The target is a DUF427 domain-containing protein from Aurantimonadaceae.

Target sequence: MSLPSDLTFKTEAQSEPVIIRRHDAVIAATKAAVLVHAGEVPVYYVPRADVYEEHLVETEAGPAPIGTGRARFWSVTASGGGVEKAVWMLEDPTGDLESLTGHFGFDPDPFNITVG

Starting nanobody, numbered sequentially: QVQLQESGGGLVQAGGSLRLSCKASGITIDDYAMTWYRQAPGKERELVALILDEELIYTVDSVKGRFTISRDNVQNTVYLEMNNLKPEDTAVYYCNAKDRTTGRNYWGQGTQVTVSS

The two are predicted to dock like this:
Amino acid sequence: MSLPSDLTFKTEAQSEPVIIRRHDAVIAATKAAVLVHAGEVPVYYVPRADVYEEHLVETEAGPAPIGTGRARFWSVTASGGGVEKAVWMLEDPTGDLESLTGHFGFDPDPFNITVG
Amino acid sequence: QVQLQESGGGLVQAGGSLRLSCKASGITIDDYAMTWYRQAPGKERELVALILDEELIYTVDSVKGRFTISRDNVQNTVYLEMNNLKPEDTAVYYCNAKDRTTGRNYWGQGTQVTVSS
Repeated sequence: MSLPSDLTFKTEAQSEPVIIRRHDAVIAATKAAVLVHAGEVPVYYVPRADVYEEHLVETEAGPAPIGTGRARFWSVTASGGGVEKAVWMLEDPTGDLESLTGHFGFDPDPFNITVG
Repeated sequence: QVQLQESGGGLVQAGGSLRLSCKASGITIDDYAMTWYRQAPGKERELVALILDEELIYTVDSVKGRFTISRDNVQNTVYLEMNNLKPEDTAVYYCNAKDRTTGRNYWGQGTQVTVSS
């Protein structure tokens, strides 16, 4: 007997503009964000080209925060205080998560996220 | 060859106004995220205002209500209107263009803004 897949996730395009900040630094500014509903708070994913990567330092890869695969992780460097492993990119996302290919995911806790 | 050319800087008294221009060539700015940054002596470069289009405009809190970013796609030019200038606004102002597909950045040479008290 196979269990129902934990890989069934709800993704939703965010039609409003999204700006993600850490203190005074703009980390991302996009009109193509994707919301992923996997917990109490939806998680924003942003196309890589809309991310200001000068604020990011790649760190150790590990288990993905969503699904069963792995992710590459980045820490955020900012003059007001850095945050470890708060940004990730899913390695080879599949199924319901395929649209997140090439997107950075953002831990909702350490960022100020403005929609609209 | 991509070029961004800033102009409009200068010396102004506190409370005054300036309008900066960033004329682009070699790219079409409507495909780019356009940003004004500034750097005061001894400080890190900081983002001031960003525009992707009329629906996504961001201005940092320290200049909100005083500075306005805009663009003219026909003239291929981005503007920063700066009102009620303060001495702490003194800096070199840089234009940046970020490709919305590749993430590649282009920078201008900068224009000096000096606000006297």

All structures and binding effects described here are computed rather than measured.

## Mutant 1

Does D53G/Y58K weaken or strengthen the nanobody's predicted grip? It weakens it greatly. Before the edits, binder D53 forms a salt bridge with target K31, and binder Y58 lies against target I19, R21 and V26. The mutant cannot be placed reliably. Losing the bridge and bringing lysine near an arginine could both contribute.

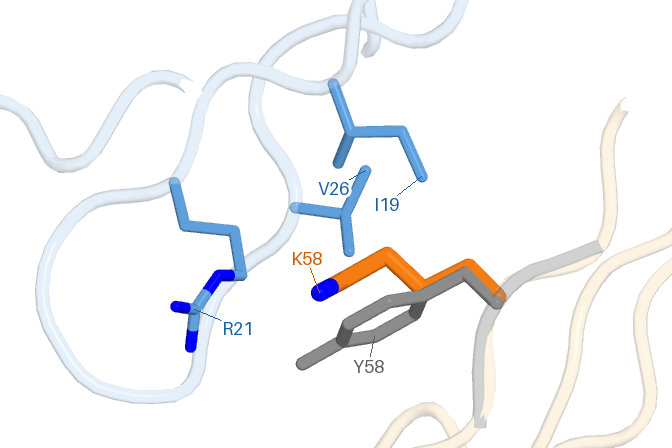
Y58K is overlaid on the earlier pose near target I19, R21 and V26, with the old side chain gray, the new orange and target residues blue. Dashes in these pictures mark polar contacts in a single prediction; the text counts only contacts that most of the models share.

## Mutant 2

Does E55D cost any binding? No, predicted binding holds, and the working design keeps E55. The shorter aspartate still forms the salt bridge with target K31, so either acid appears to serve.

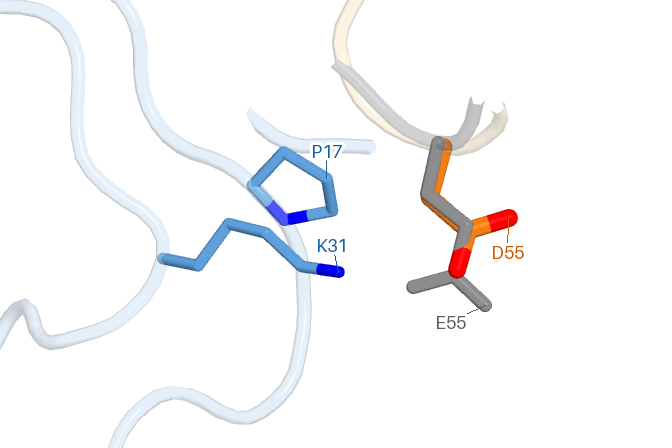
E55->D is shown beside target P17 and K31.

## Mutant 3

Is L52->V enhancing, neutral or detrimental for modelled affinity? Enhancing, and V52 enters the working design. In CDR2, leucine rests against target A29, whereas valine only grazes target K31. The contacts do not explain the gain, though a smaller side chain may fit more easily.

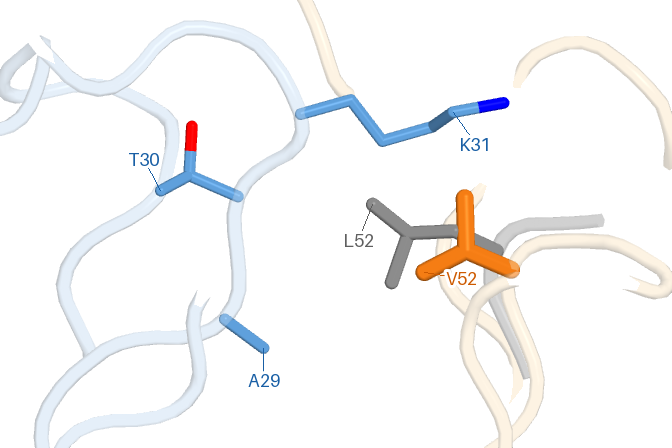
L52->V is shown with target A29, T30 and K31.

## Mutant 4

Does L50->E/Y58->R leave the target bound more firmly than the working design does? No, far less firmly in the prediction, with no dependable pose. Binder L50 normally covers target A29 and Y52, while binder Y58 hydrogen-bonds to target R21. An acid on a nonpolar patch and an arginine facing another are both plausible causes.

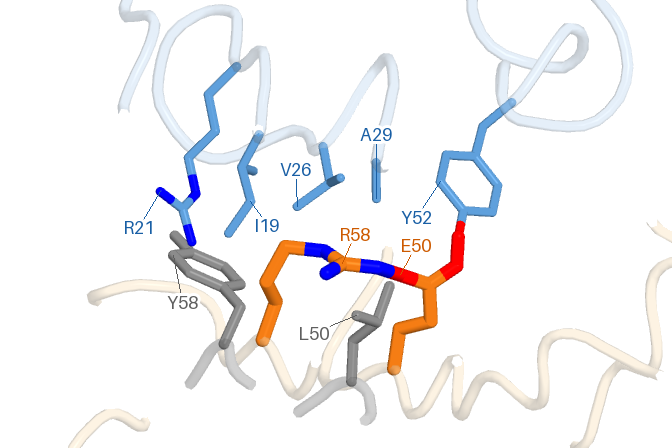
L50->E/Y58->R is shown with target I19, R21, V26, A29 and Y52.

## Mutant 5

Does G103->L loosen or tighten the computed grip? It loosens it sharply. In CDR3, glycine skims target A49, while leucine presses against target R48 and A49. Binder R100 gains a salt bridge to target D50, but binder K98 loses its contact there, and binder L56 trades target P17 for K31. The added bulk may disturb the surrounding fit.

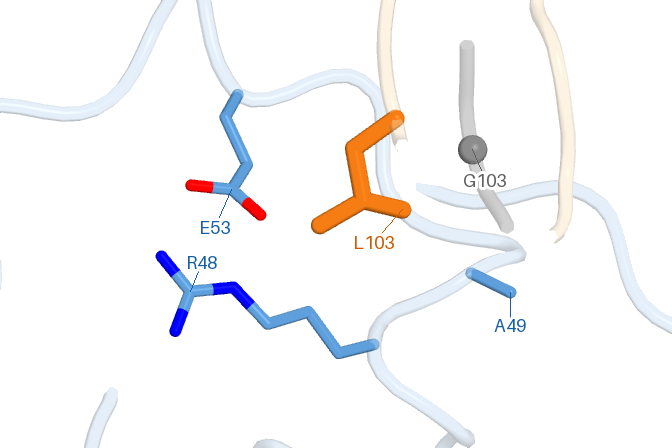
G103->L is shown near target R48, A49 and E53.

## Mutant 6

Does L50->Y/V52->M cost any binding? Yes, predicted binding falls. Binder Y50 reaches target I19, V26, A29 and Y52, hydrogen-bonding to the last, which the methionine also brushes. However, the nanobody shifts, and binder D53 and Y58 lose their packing against target K31 and I19, respectively. The larger side chains seem to gain contacts at their neighbours' expense.

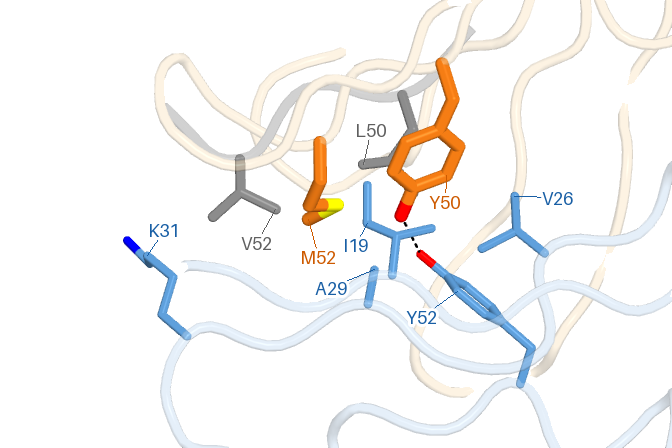
L50->Y/V52->M is shown with target I19, V26, A29, K31 and Y52.

## Mutant 7

Is L50->R enhancing, neutral or detrimental for predicted affinity? Strongly detrimental, and no convincing bound arrangement emerges. This single edit suggests that the patch formed by target A29 and Y52 suits a compact hydrophobic residue much better than a long, charged one.

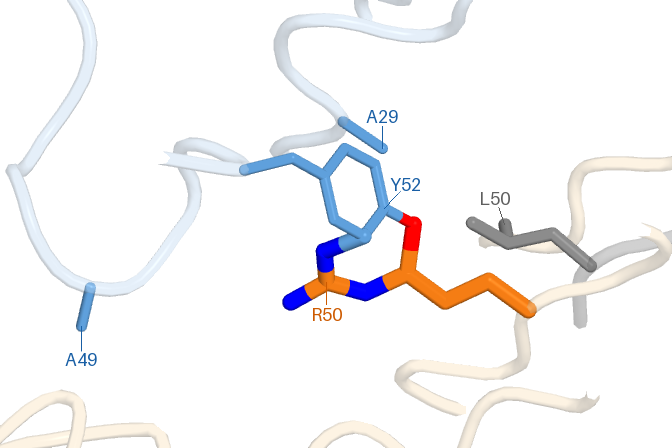
L50->R is shown near target A29, A49 and Y52.

## Mutant 8

Does E55->W/T101->W hold the target more firmly? No, the expected hold is much weaker and the pose uncertain. One tryptophan removes a salt bridge to target K31, and the other replaces a CDR3 threonine lightly touching target A49. Lost charge, added bulk or both may be responsible.

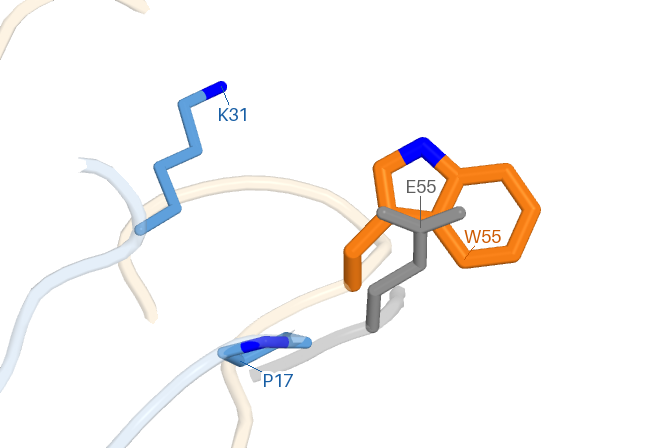
E55->W is shown beside target P17 and K31.

## Mutant 9

Does D53->L weaken or strengthen the modelled grip? It weakens it severely, leaving no reliable placement. Aspartate both nestles against target K31 and pairs with its charge. Leucine cannot form that salt bridge, which suggests the pairing is an important anchor.

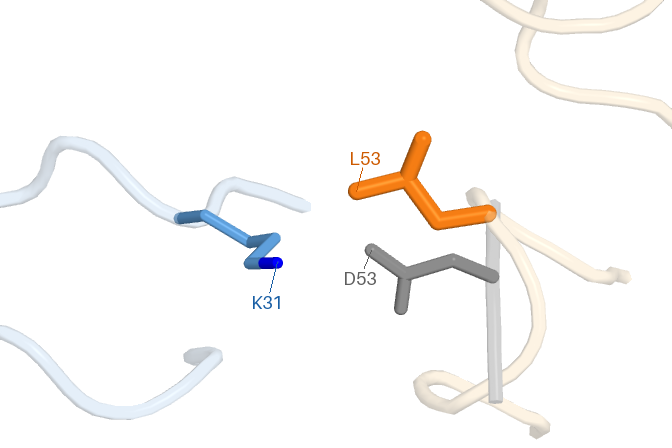
D53->L is shown beside target K31.

## Mutant 10

Is there a binding cost to V52->Y/L56->I? Yes, computed binding drops. The new tyrosine meets target K31 and hydrogen-bonds to target D50, but isoleucine loses leucine's hold on target P17, I19, A29 and T30. Binder I57 picks up the first two, while binder L50 and D53 lose packing. Side-chain shape may therefore matter at binder position 56, although the paired edits leave the cause open.

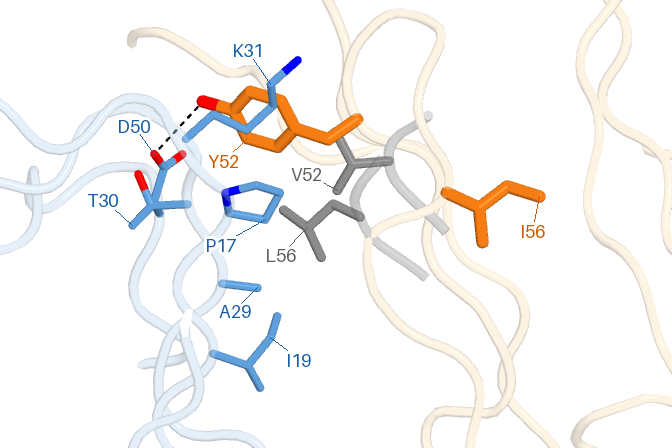
V52->Y/L56->I is shown with target P17, I19, A29, T30, K31 and D50.

## Mutant 11

Is L56->H/Y58->I enhancing, neutral or detrimental for expected affinity? Highly detrimental, with no trustworthy pose. Histidine brings polarity to leucine's largely nonpolar site, and isoleucine cannot keep tyrosine's hydrogen bond to target R21. Their separate effects are unresolved.

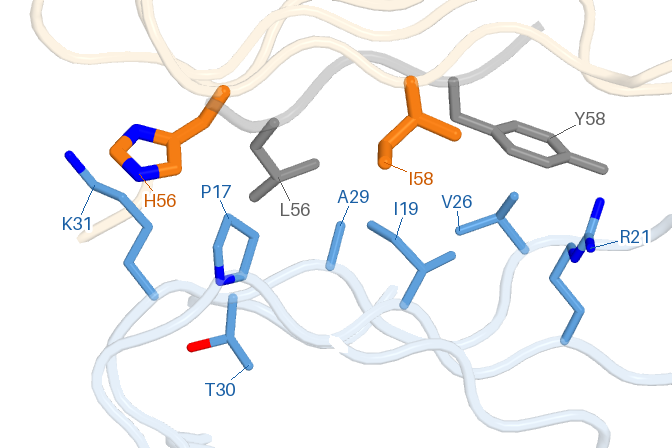
L56->H/Y58->I is shown with target P17, I19, R21, V26, A29, T30 and K31.

## Mutant 12

Does E55->D/Y58->A leave the target bound more firmly? Yes, the predicted hold is firmer, and both edits join the working design. Binder D55 now only skims target P17 and K31, without the salt bridge, and alanine just grazes target I19 and R21.

Although binder K98 loses contact with target D50, the framework engages further: binder L47 meets target Y52, binder V60 meets target D24, and binder D61 forms a backbone hydrogen bond with that aspartate. Since E55->D alone is neutral in an earlier background, removing the tyrosine ring plausibly lets the framework settle closer.

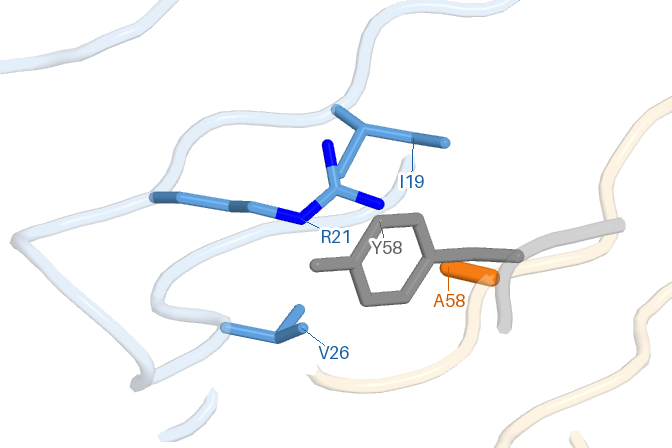
Y58->A is shown near target I19, R21 and V26.

## Mutant 13

Does A58->T/G103->D loosen or tighten the predicted grip? It loosens it. Threonine adds packing against target I19 and a hydrogen bond to target R21, but the new aspartate sits near negatively charged target E53. Repulsion there, or extra bulk at binder position 58, may outweigh those gains.

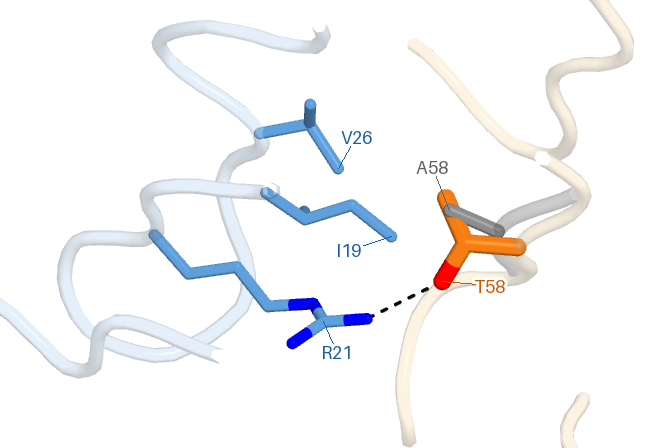
A58->T is shown near target I19, R21 and V26.

## Mutant 14

Does L56->Y cost any binding? Yes, the computed loss is large, and the binding mode becomes unclear. Tyrosine is probably too bulky for the space leucine occupies among target P17, I19, A29 and T30.

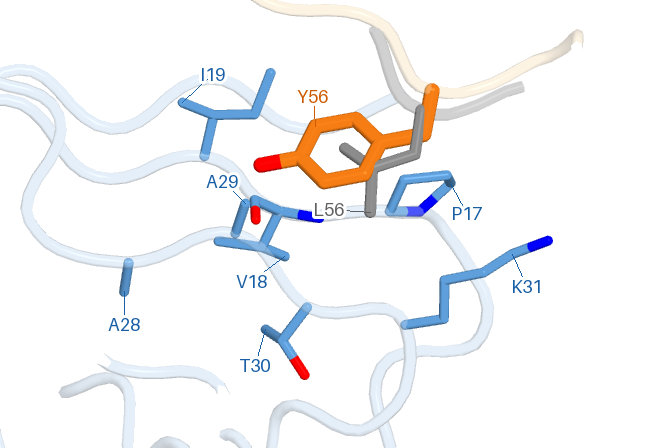
L56->Y is overlaid on the earlier pose near target P17, V18, I19, A28, A29, T30 and K31.

## Mutant 15

Is L56->F/I57->F enhancing, neutral or detrimental for modelled affinity? Very detrimental. Binder F56 keeps leucine's partners and adds target K31, but binder F57 loses isoleucine's light touch on target I19, and binder L50 parts from target Y52. The rings may keep the loop from seating well.

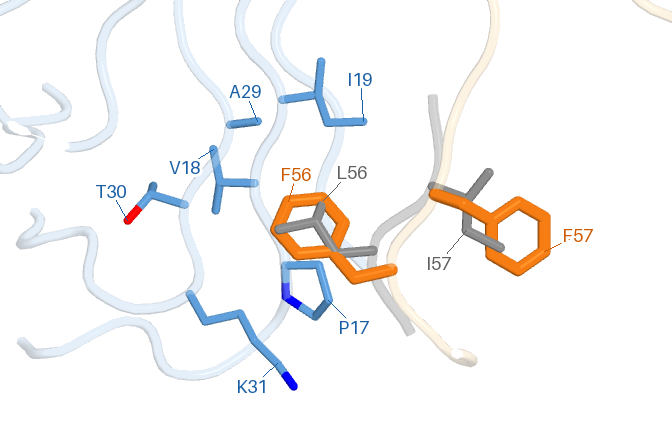
L56->F/I57->F is shown with target P17, V18, I19, A29, T30 and K31.

## Mutant 16

Does L56->P/T59->V hold the target more firmly? No, the predicted hold is far weaker, with no settled pose. Proline removes leucine's reach and may distort CDR2, while valine replaces a threonine that only brushes target R21. Other mutants make proline the likelier culprit, but it is not tested alone.

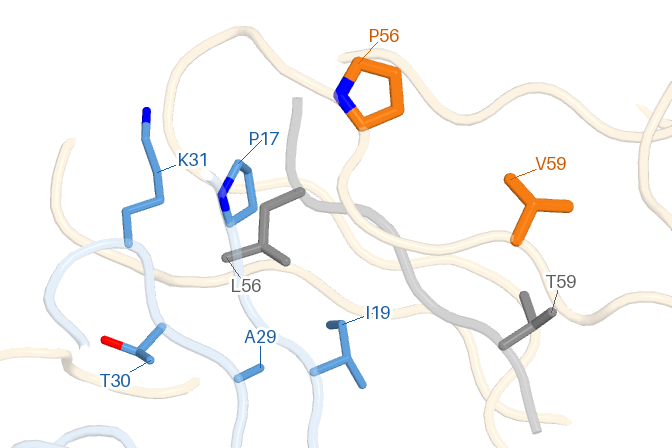
L56->P/T59->V is shown with target P17, I19, A29, T30 and K31.

## Mutant 17

Does D99->N weaken or strengthen the computed grip? It weakens it. The edit removes a negative charge from CDR3, yet both side chains merely graze target A49, so the contacts do not explain the loss.

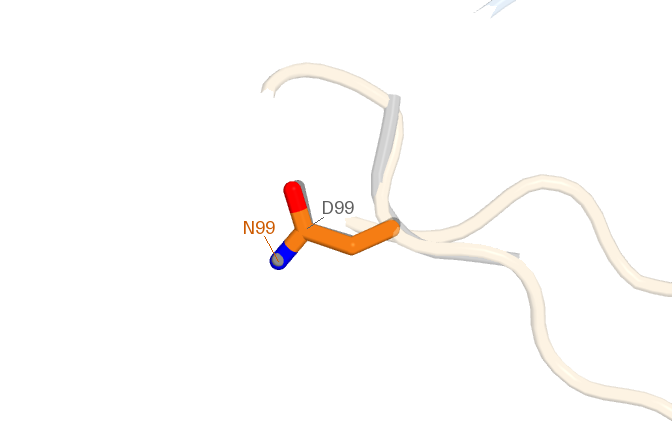
D99->N is shown with no target residue close enough to draw.

## What the predictions favor

The best design carries L52->V/E55->D/Y58->A and is predicted to bind far better than the starting nanobody, with a confidently modelled interface.

Its sequence: QVQLQESGGGLVQAGGSLRLSCKASGITIDDYAMTWYRQAPGKERELVALIVDEDLIATVDSVKGRFTISRDNVQNTVYLEMNNLKPEDTAVYYCNAKDRTTGRNYWGQGTQVTVSS

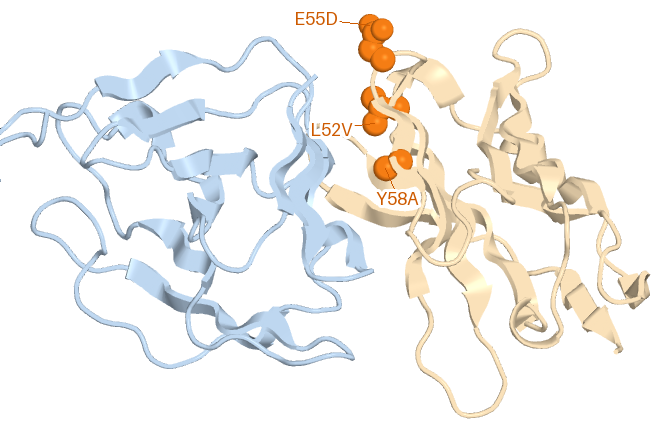
The whole complex shows the target in pale blue, the binder in pale orange and the side chains changed by L52->V/E55->D/Y58->A as orange spheres.

The predictions favor two leucines and an acid in CDR2: binder L50 against target A29 and Y52, binder L56 among target P17, I19, A29 and T30, and binder D53 paired with target K31. From CDR3, binder K98 lies against target Y52 and hydrogen-bonds to the backbone of target V51. The framework extends this surface, with binder Y37 hydrogen-bonding to target E54, binder L47 covering target V26 and Y52, and binder V60 and D61 meeting target D24, although the two aspartates bring like charges close.

Around these anchors, the predictions favor small binder side chains, namely valine at 52, alanine at 58 and glycine at 103, along with keeping D99. They argue against charge at binder position 50, removing the acid at 53, rings or altered branching at 56, and bulk or negative charge at 103. Extra contacts appear to offer little when they displace the existing anchors.